A nanobody against Serendipita thioredoxin

Our starting design is a 119-residue nanobody that sits against a mostly helical face of thioredoxin from Serendipita.

The target: MITEITSADQFRQVITQDAISIVDYHAPWCGPSKAILPMFAQLSELYNRINFYKVDVDEHAQLTQEAGARVYPTFIIYRGGAKVQTISGANPEGLTTLIKSAVRQA

The starting nanobody: EVQLVESGGGLVQPGGSLRLSCAASGRTISTFTVGWFRQAPGQEREFVALIDWSGDLTDYSDSAKGRFTISRDNAKNTVYLQMNSLKPEDTGVYFCAALDDYYSGILYWGQGTQVTVSS

Structure prediction before any mutation:
């Protein structure tokens, strides 16, 4: 399942974990971002060893800016407070490859 | 358009073994990532194991590692879960799930097979 980030404190807690987290910087008004969200949700149900989050880019503009997410959607892998990998755009094959690579490292 | 049917469940004593099968029909799932999940009464469905299309990526929950093995036979359009050293805690309904993760992104679920581990 996808967990929505509701505060900056929550965001910092989840990205600093030793567990691997993937964050969808999601724009509800953006066609590509809306189009890929159902796939991201289904991936979150199958891939158990990583944690799935989304950030509403309008509600959390500061977090979005600090992450450098200027194209929506942008997916960023975090571990231990560090960005591990980033992909941008509605790219199903890229997203799947990113998640499988993360599962191998977990 | 994809139908998944689990089989091989049953009643087994602690320490016993079972082999579950997930047979797909309608379309081949040879390019799908397939997982096994289980659900005990009053609990949420929990991850057990997954295998990608090539069989090179496998992953297990902590409770399954070392006891369960997931495998696939694409010629038979079937995925297996070999369960050894079964414990009462393994009791539940076991579901397979297949994700078309390179094309449609659609996740298909089976109806489940009951596994009961008790003396």
């Amino acid at each position: 399942m996808i967990t929505e980030i509701t505060s900056a404190d929550q965001f910092r807690q989840v990205i600093t974990q030793d567990a691997i987290s993937i964050v969808d910087y999601h724009a509800p008004w953006c066609g590509p971002s809306k189009a890929i969200l159902p796939m991201f949700a289904q991936l979150s149900e199958l891939y158990n060893r990583i944690n799935f989050y989304k950030v509403d880019v309008d509600e959390h503009a500061q977090l979005t800016q600090e992450a450098g997410a200027r194209v929506y959607p942008t997916f960023i892998i975090y571990r231990g407070g560090a960005k591990v990998q980033t992909i941008s755009g509605a790219n199903p094959e890229g997203l799947t490859t990113l998640i499988k690579s993360a599962v191998r490292q977990a | 358009e994809v139908q998944l049917v689990e089989s091989g469940g049953g009643l087994v004593q602690p320490g016993g073994s079972l082999r579950l099968s997930c047979a797909a029909s309608g379309r081949t799932i040879s390019t799908f990532t397939v997982g096994w999940f289980r659900q005990a009464p009053g609990q949420e469905r929990e991850f057990v194991a997954l295998i990608d299309w090539s069989g090179d990526l496998t992953d297990y929950s902590d409770s399954a590692k070392g006891r369960f093995t997931i495998s696939r036979d694409n010629a038979k359009n079937t995925v297996y879960l070999q369960m050894n050293s079964l414990k009462p805690e393994d009791t539940g309904v076991y579901f397979c799930a297949a994700l078309d993760d390179y094309y449609s992104g659609i996740l298909y679920w089976g109806q489940g097979t009951q596994v009961t581990v008790s003396s």

Residues are numbered sequentially along each chain, with no antibody scheme. All structures and outcomes here are computed, not measured.

The nanobody's Thr33, Phe37, Leu50 and Leu99 gather around the target's Leu46 and Tyr47. In CDR2, Leu57 lies against the target's Lys100, Val103 and Arg104, and Asp59 pairs with Arg49. From CDR3, Asp101 reaches the target's Tyr47, Thr96 and Lys100. Each mutant is made from the running best and compared with it.

We begin with G105N. The nanobody's Gly105, in CDR3, only grazes the target's Met39 and Gln42. The mutation is predicted to benefit binding, and it becomes the running best. Both Asn105 and Leu107 now make backbone hydrogen bonds to Gln42, although Thr33 loses its bond to Lys100 and Tyr102 leaves Thr96. Since the new bonds use the backbone, asparagine may help by favoring a suitable loop shape.

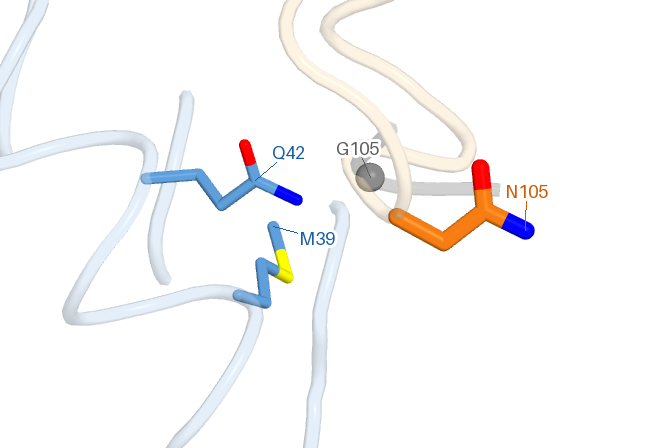
G105N beside Met39 and Gln42, with the old side chain in gray, the new one in orange and target residues in blue. Each close-up shows one of several predicted models, with close polar atoms joined by dashes; a bond that most other predictions lack is treated as absent in the text.

Next is S104N+L107F, both in CDR3. Ser104 touches the target's Met39, and Leu107 rests against Gln42 while bonding to it. This is likely a large setback. No reliable bound arrangement emerges, so we have no new contacts to inspect. Both side chains grow, and either might crowd the helix.

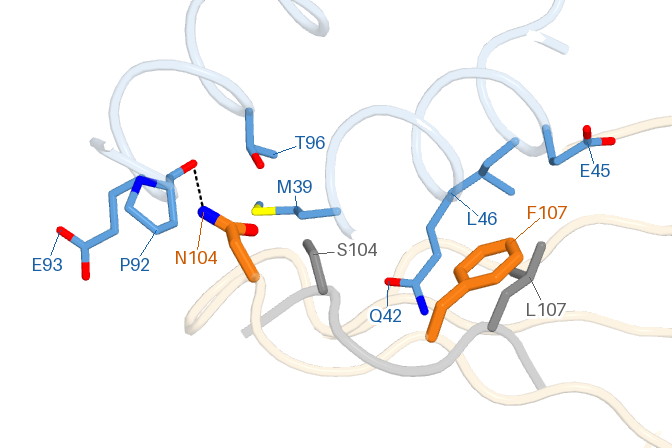
S104N+L107F with nearby target residues, including Met39, Gln42, Glu45 and Leu46.

In D52E+Y102F, Asp52 of CDR2 starts out salt-bridged to the target's Arg104, and Tyr102 of CDR3 lies against Glu93. The target is predicted to find this a far looser partner. The model cannot place it with confidence. The changes look conservative, but a longer acid could misplace its charge, and phenylalanine lacks a hydroxyl that may suit these polar surroundings.

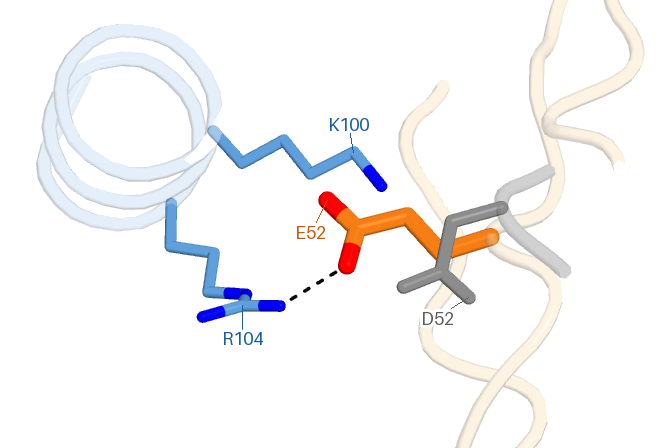
D52E with the target's Lys100 and Arg104.

Y102R+L107E puts charges into CDR3, replacing the tyrosine beside the target's Glu93 and the leucine on Gln42. It is expected to weaken binding greatly. Again the docking is uncertain. Arginine might seem a match for Glu93, but any gain could be outweighed by losing the ring or by bringing an acid near the target's Glu45.

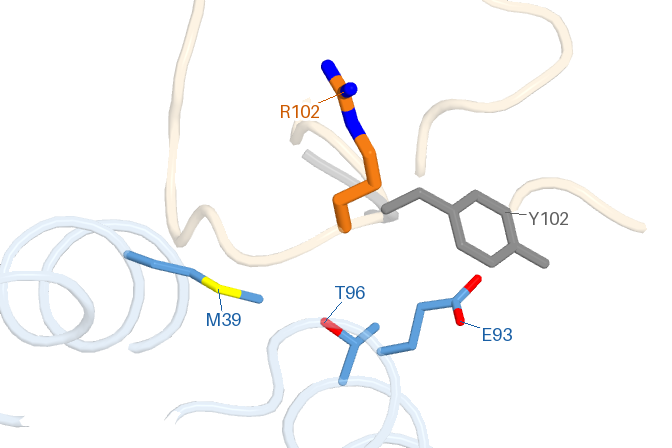
Y102R, laid onto the earlier design's pose, with the target's Met39, Glu93 and Thr96.

With L57M+D59P we move to CDR2, where Leu57 covers the target's Lys100, Val103 and Arg104, and Asp59 touches Val103 and pairs with Arg49. For binding, the pair is predicted to be very harmful. It yields no trustworthy complex. Proline cannot make the salt bridge and may distort the strand, though methionine could share the blame.

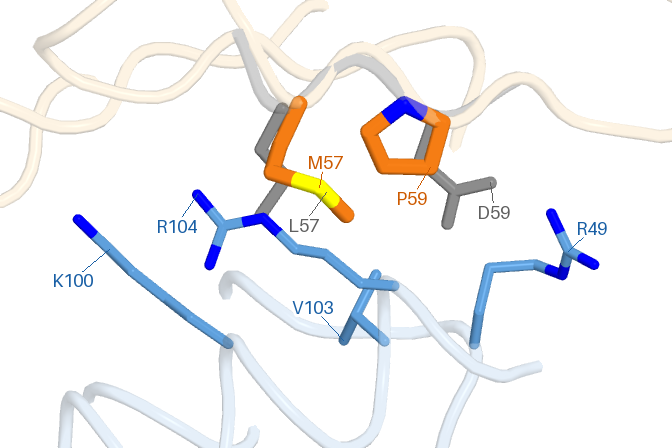
L57M+D59P, laid onto the earlier design's pose, with the target's Arg49, Lys100, Val103 and Arg104.

T33N+L99F changes the center of the interface. Thr33, in CDR1, touches the target's Leu46 and Tyr47 and hydrogen-bonds to the latter, while Leu99, in CDR3, meets Leu43 and Leu46. This is likely a major setback, with no dependable placement on the target. A more polar residue and a bulky ring may both fit poorly on this hydrophobic patch.

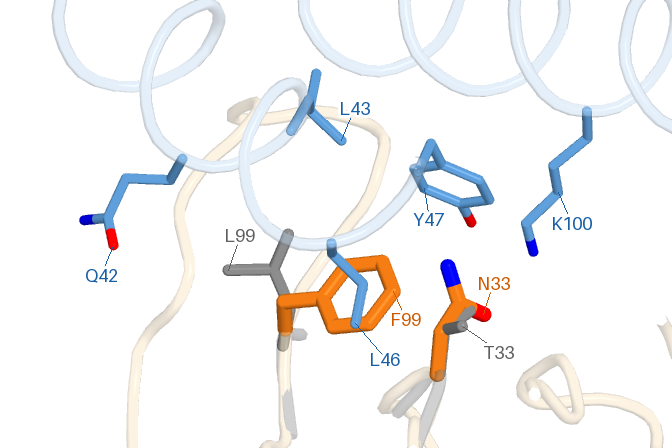
T33N+L99F, laid onto the earlier design's pose, near the target's Leu43, Leu46 and Tyr47.

Now consider W53D+I106G. Trp53 in CDR2 just brushes the target's Lys100, and Ile106 in CDR3 just brushes Gln42. The target should find this a tighter partner, by the prediction, and both mutations are carried forward. Asp53 forms a salt bridge with Lys100, while Gly106 remains at the fringe of Gln42. Trading a little-used ring for a complementary charge is a plausible reason, but glycine may also let CDR3 settle.

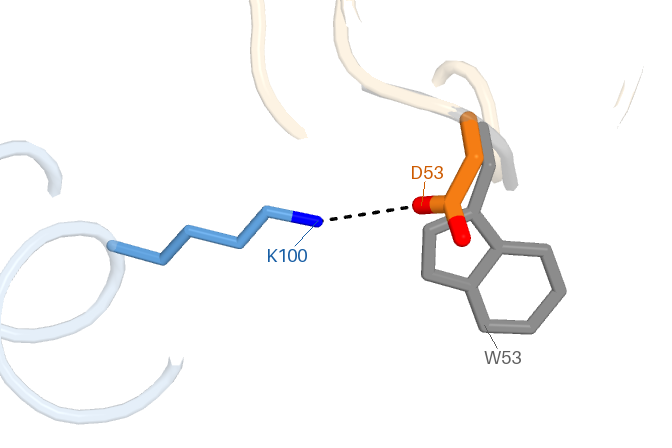
W53D with the target's Lys100.

D53W+L99I restores the tryptophan in place of that Lys100 partner and changes Leu99, which now touches the target's Gln42, Leu43 and Leu46. It is expected to weaken binding. The salt bridge disappears, Ile99 keeps the two leucines but misses Gln42, and Thr33 no longer packs against Tyr47, though Ser104 gains Met39. This fits a useful role for Asp53 without isolating it.

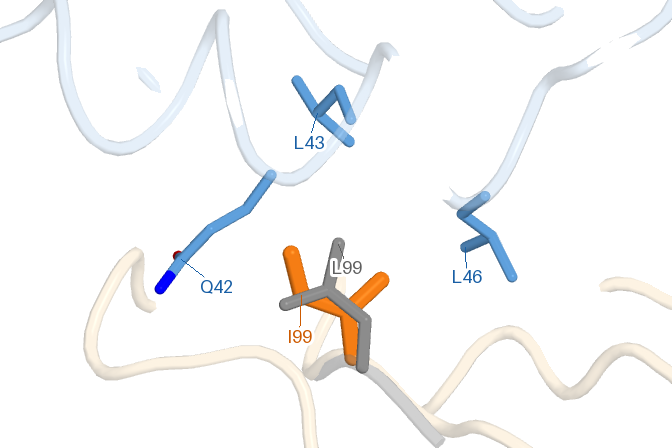
L99I with the target's Gln42, Leu43 and Leu46.

In L50V+D101N, Leu50 of CDR2 starts against the target's Tyr47. Asp101 hydrogen-bonds to Tyr47, makes a backbone bond to Thr96 and pairs with Lys100. The modelled effect on binding is harmful. Val50 touches Leu46 instead, and Asn101 retains only packing against Thr96. Asparagine has nearly the shape of aspartate, so the missing charge may be what undoes this network, although the shorter Val50 could contribute.

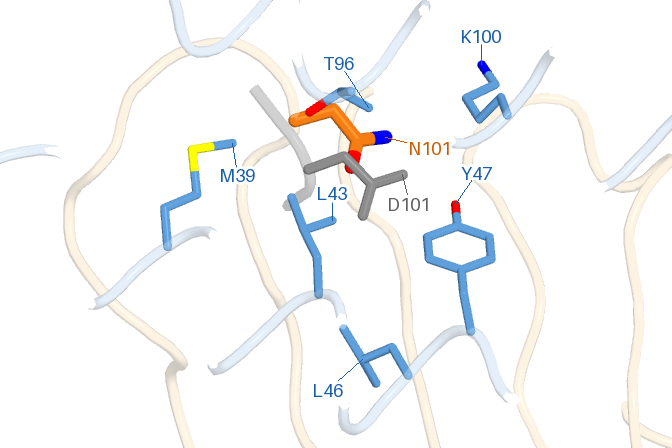
D101N among target residues including Tyr47, Thr96 and Lys100.

D59E+G106S lengthens the acid that meets the target's Arg49 and Val103, and adds a side chain to the glycine near Gln42. It is likely a setback. Glu59 keeps the salt bridge and the Val103 contact but stops packing against Arg49. Ser106 still hardly reaches Gln42, and Leu50 gains Leu46. These small shifts do not clearly explain the result.

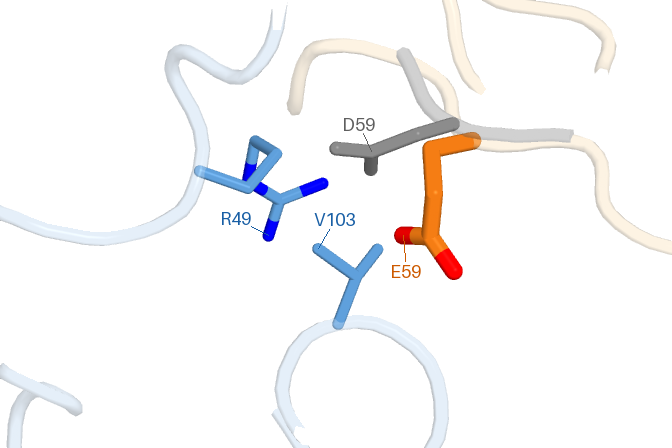
D59E with the target's Arg49 and Val103.

T33V+L99V returns to the center, with Thr33 on the target's Leu46 and Tyr47, and Leu99 on Gln42, Leu43 and Leu46. The target is predicted to find this a tighter partner, so it becomes the running best. The valines keep all that packing, although the hydrogen bond from position 33 to Tyr47 is gone. The nanobody's Leu50 and Ala97 now reach Leu46, and Asp52 packs against Lys100. Compact nonpolar side chains may let the surfaces nestle closer, but we cannot divide the credit between them.

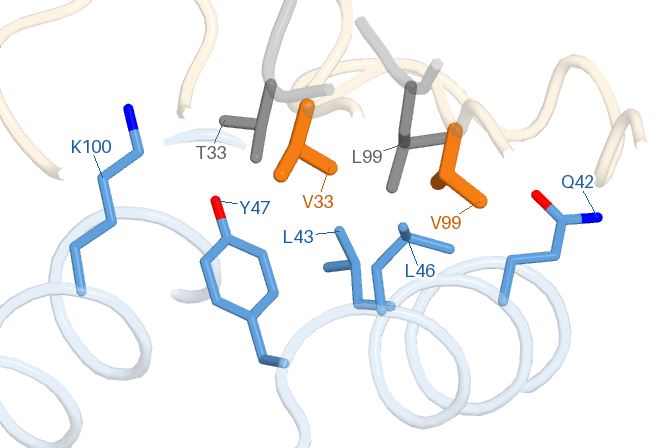
T33V+L99V with target residues including Leu43, Leu46 and Tyr47.

D101Y+L107K replaces the aspartate linking the target's Tyr47, Thr96 and Lys100, along with Leu107, which now rests on Glu45. It is expected to weaken binding sharply. Lys107 gains a salt bridge to Glu45 and touches Gln42, but Tyr101 merely lies against Thr96. Contacts with the target's Leu46, Asn48 and Arg104 are lost elsewhere. One new charge pair apparently cannot make up for those losses.

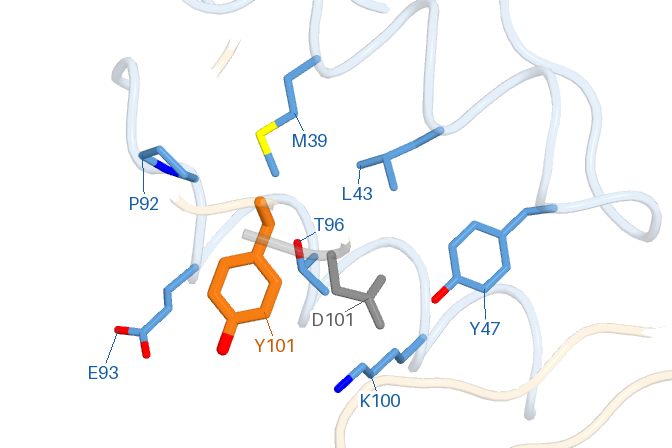
D101Y among target residues including Tyr47, Thr96 and Lys100.

D100W is a single mutation in CDR3, where the nanobody's Asp100 has only a glancing contact with the target's Leu43. It is predicted to be very harmful to binding. Trp100 finds no consistent contact, Ala97 leaves Leu46, and neighboring Asp101 loses its hydrogen bond to Tyr47. Asp100 may therefore matter by shaping the loop that presents Asp101.

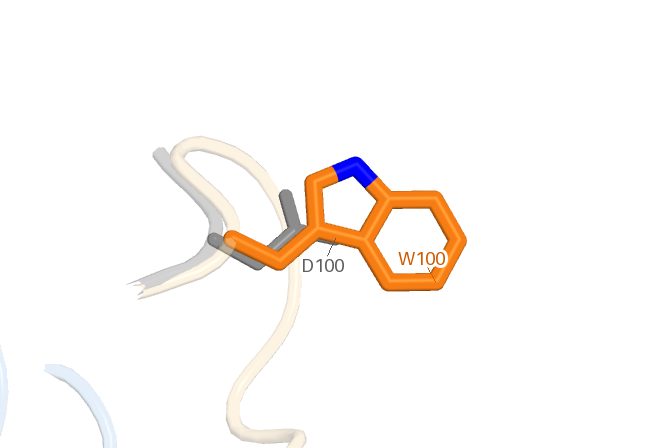
D100W, with no target residue close enough to be drawn.

In L50E+S104T, Leu50 starts on the target's Leu46 and Tyr47, and Ser104 on Met39. This is likely a severe setback, and the model finds no convincing way to dock it. Burying a carboxylate against a hydrophobic patch would be costly, though we cannot rule out an effect of threonine.

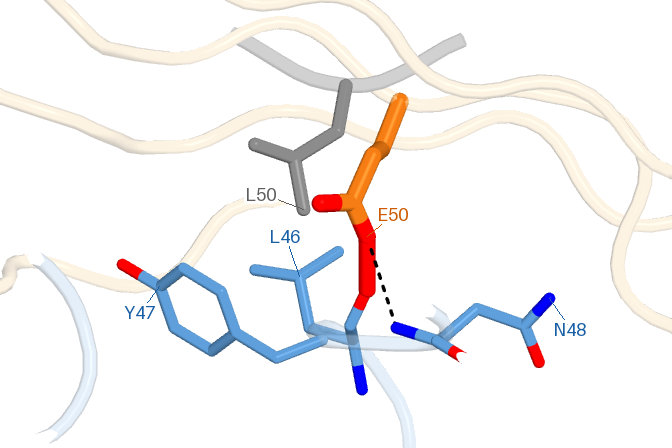
L50E with the target's Leu46, Tyr47 and Asn48.

D101T+G106L alters Asp101, with its three target partners, and Gly106, whose backbone now bonds to the target's Gln42. The prediction is that the target will find this a much looser partner. Thr101 only skims Met39, Leu43 and Thr96, and Leu106 has no lasting contact. Asn105 and Leu107 gain some packing, but contacts with Leu46, Asn48 and Arg104 go. Losing polar anchors at both positions probably unsettles CDR3.

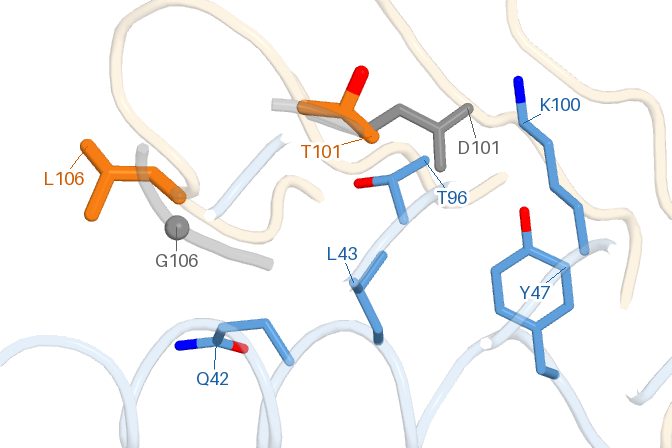
D101T+G106L with target residues including Gln42, Tyr47, Thr96 and Lys100.

V99F+D100E enlarges Val99, which sits on the target's Gln42, Leu43 and Leu46, and Asp100, at the edge of Leu43. It is expected to weaken binding substantially. Phe99 adds Met39, Leu107 adds Gln42 and Leu46, and Glu100 makes no stable contact. Meanwhile, Val33 loses Tyr47, Phe37 loses Asn48, and Asp52 stops packing against Lys100. The ring may prop the surfaces apart, or the longer acid may disturb the loop.

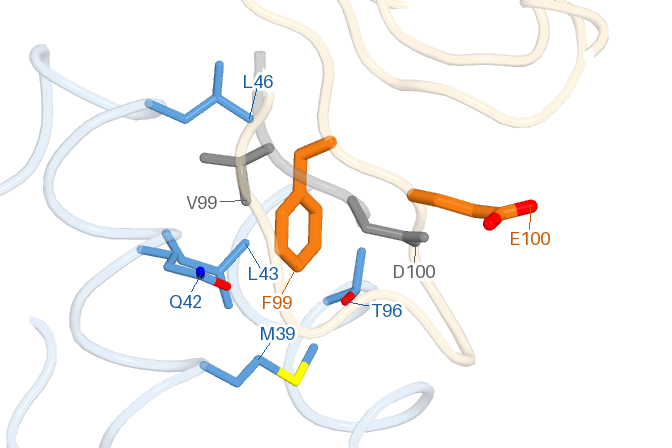
V99F+D100E with target residues including Met39, Gln42, Leu43 and Leu46.

The best design overall thus carries T33V+W53D+L99V+G105N+I106G. It is predicted to bind far better than the start, with a confidently modelled interface.

Its sequence: EVQLVESGGGLVQPGGSLRLSCAASGRTISTFVVGWFRQAPGQEREFVALIDDSGDLTDYSDSAKGRFTISRDNAKNTVYLQMNSLKPEDTGVYFCAAVDDYYSNGLYWGQGTQVTVSS

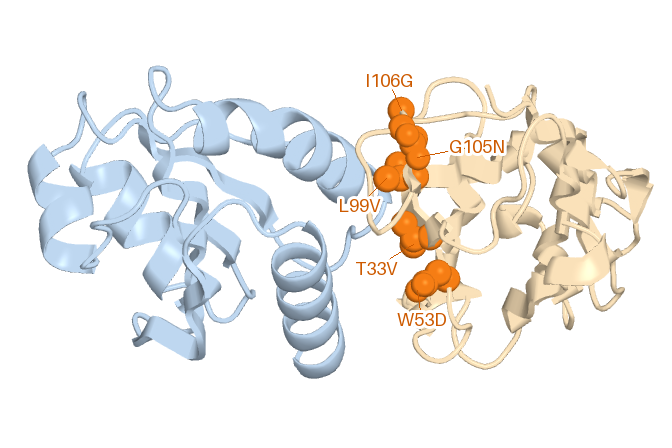
The final complex, with the target in pale blue, the nanobody in pale orange and side chains that differ from the start as orange spheres.

So what does this target want? Most mutations came in pairs, which makes individual assignments tentative. Over the target's Leu43, Leu46 and Tyr47, the predictions favor compact nonpolar side chains: the nanobody's Val33, Leu50, Ala97 and Val99, flanked by Phe37 and Phe47. Along the basic side they favor aspartates, with 52, 53 and 101 facing Lys100 and 59 facing Arg49, while Leu57 covers Val103 and its neighbors. Asp101 looks especially valuable, since every mutant replacing it loses the bonds to Tyr47, Thr96 and Lys100 and fares worse.

In the rest of CDR3, the predictions favor Asp100 and Asn105, probably for loop shape, and Gly106 with its backbone bond to Gln42, while retaining Tyr102, Ser104 and Leu107. They argue against large rings at 99 or 100, a charge at 50, proline at 59, and assuming that glutamate can stand in for aspartate.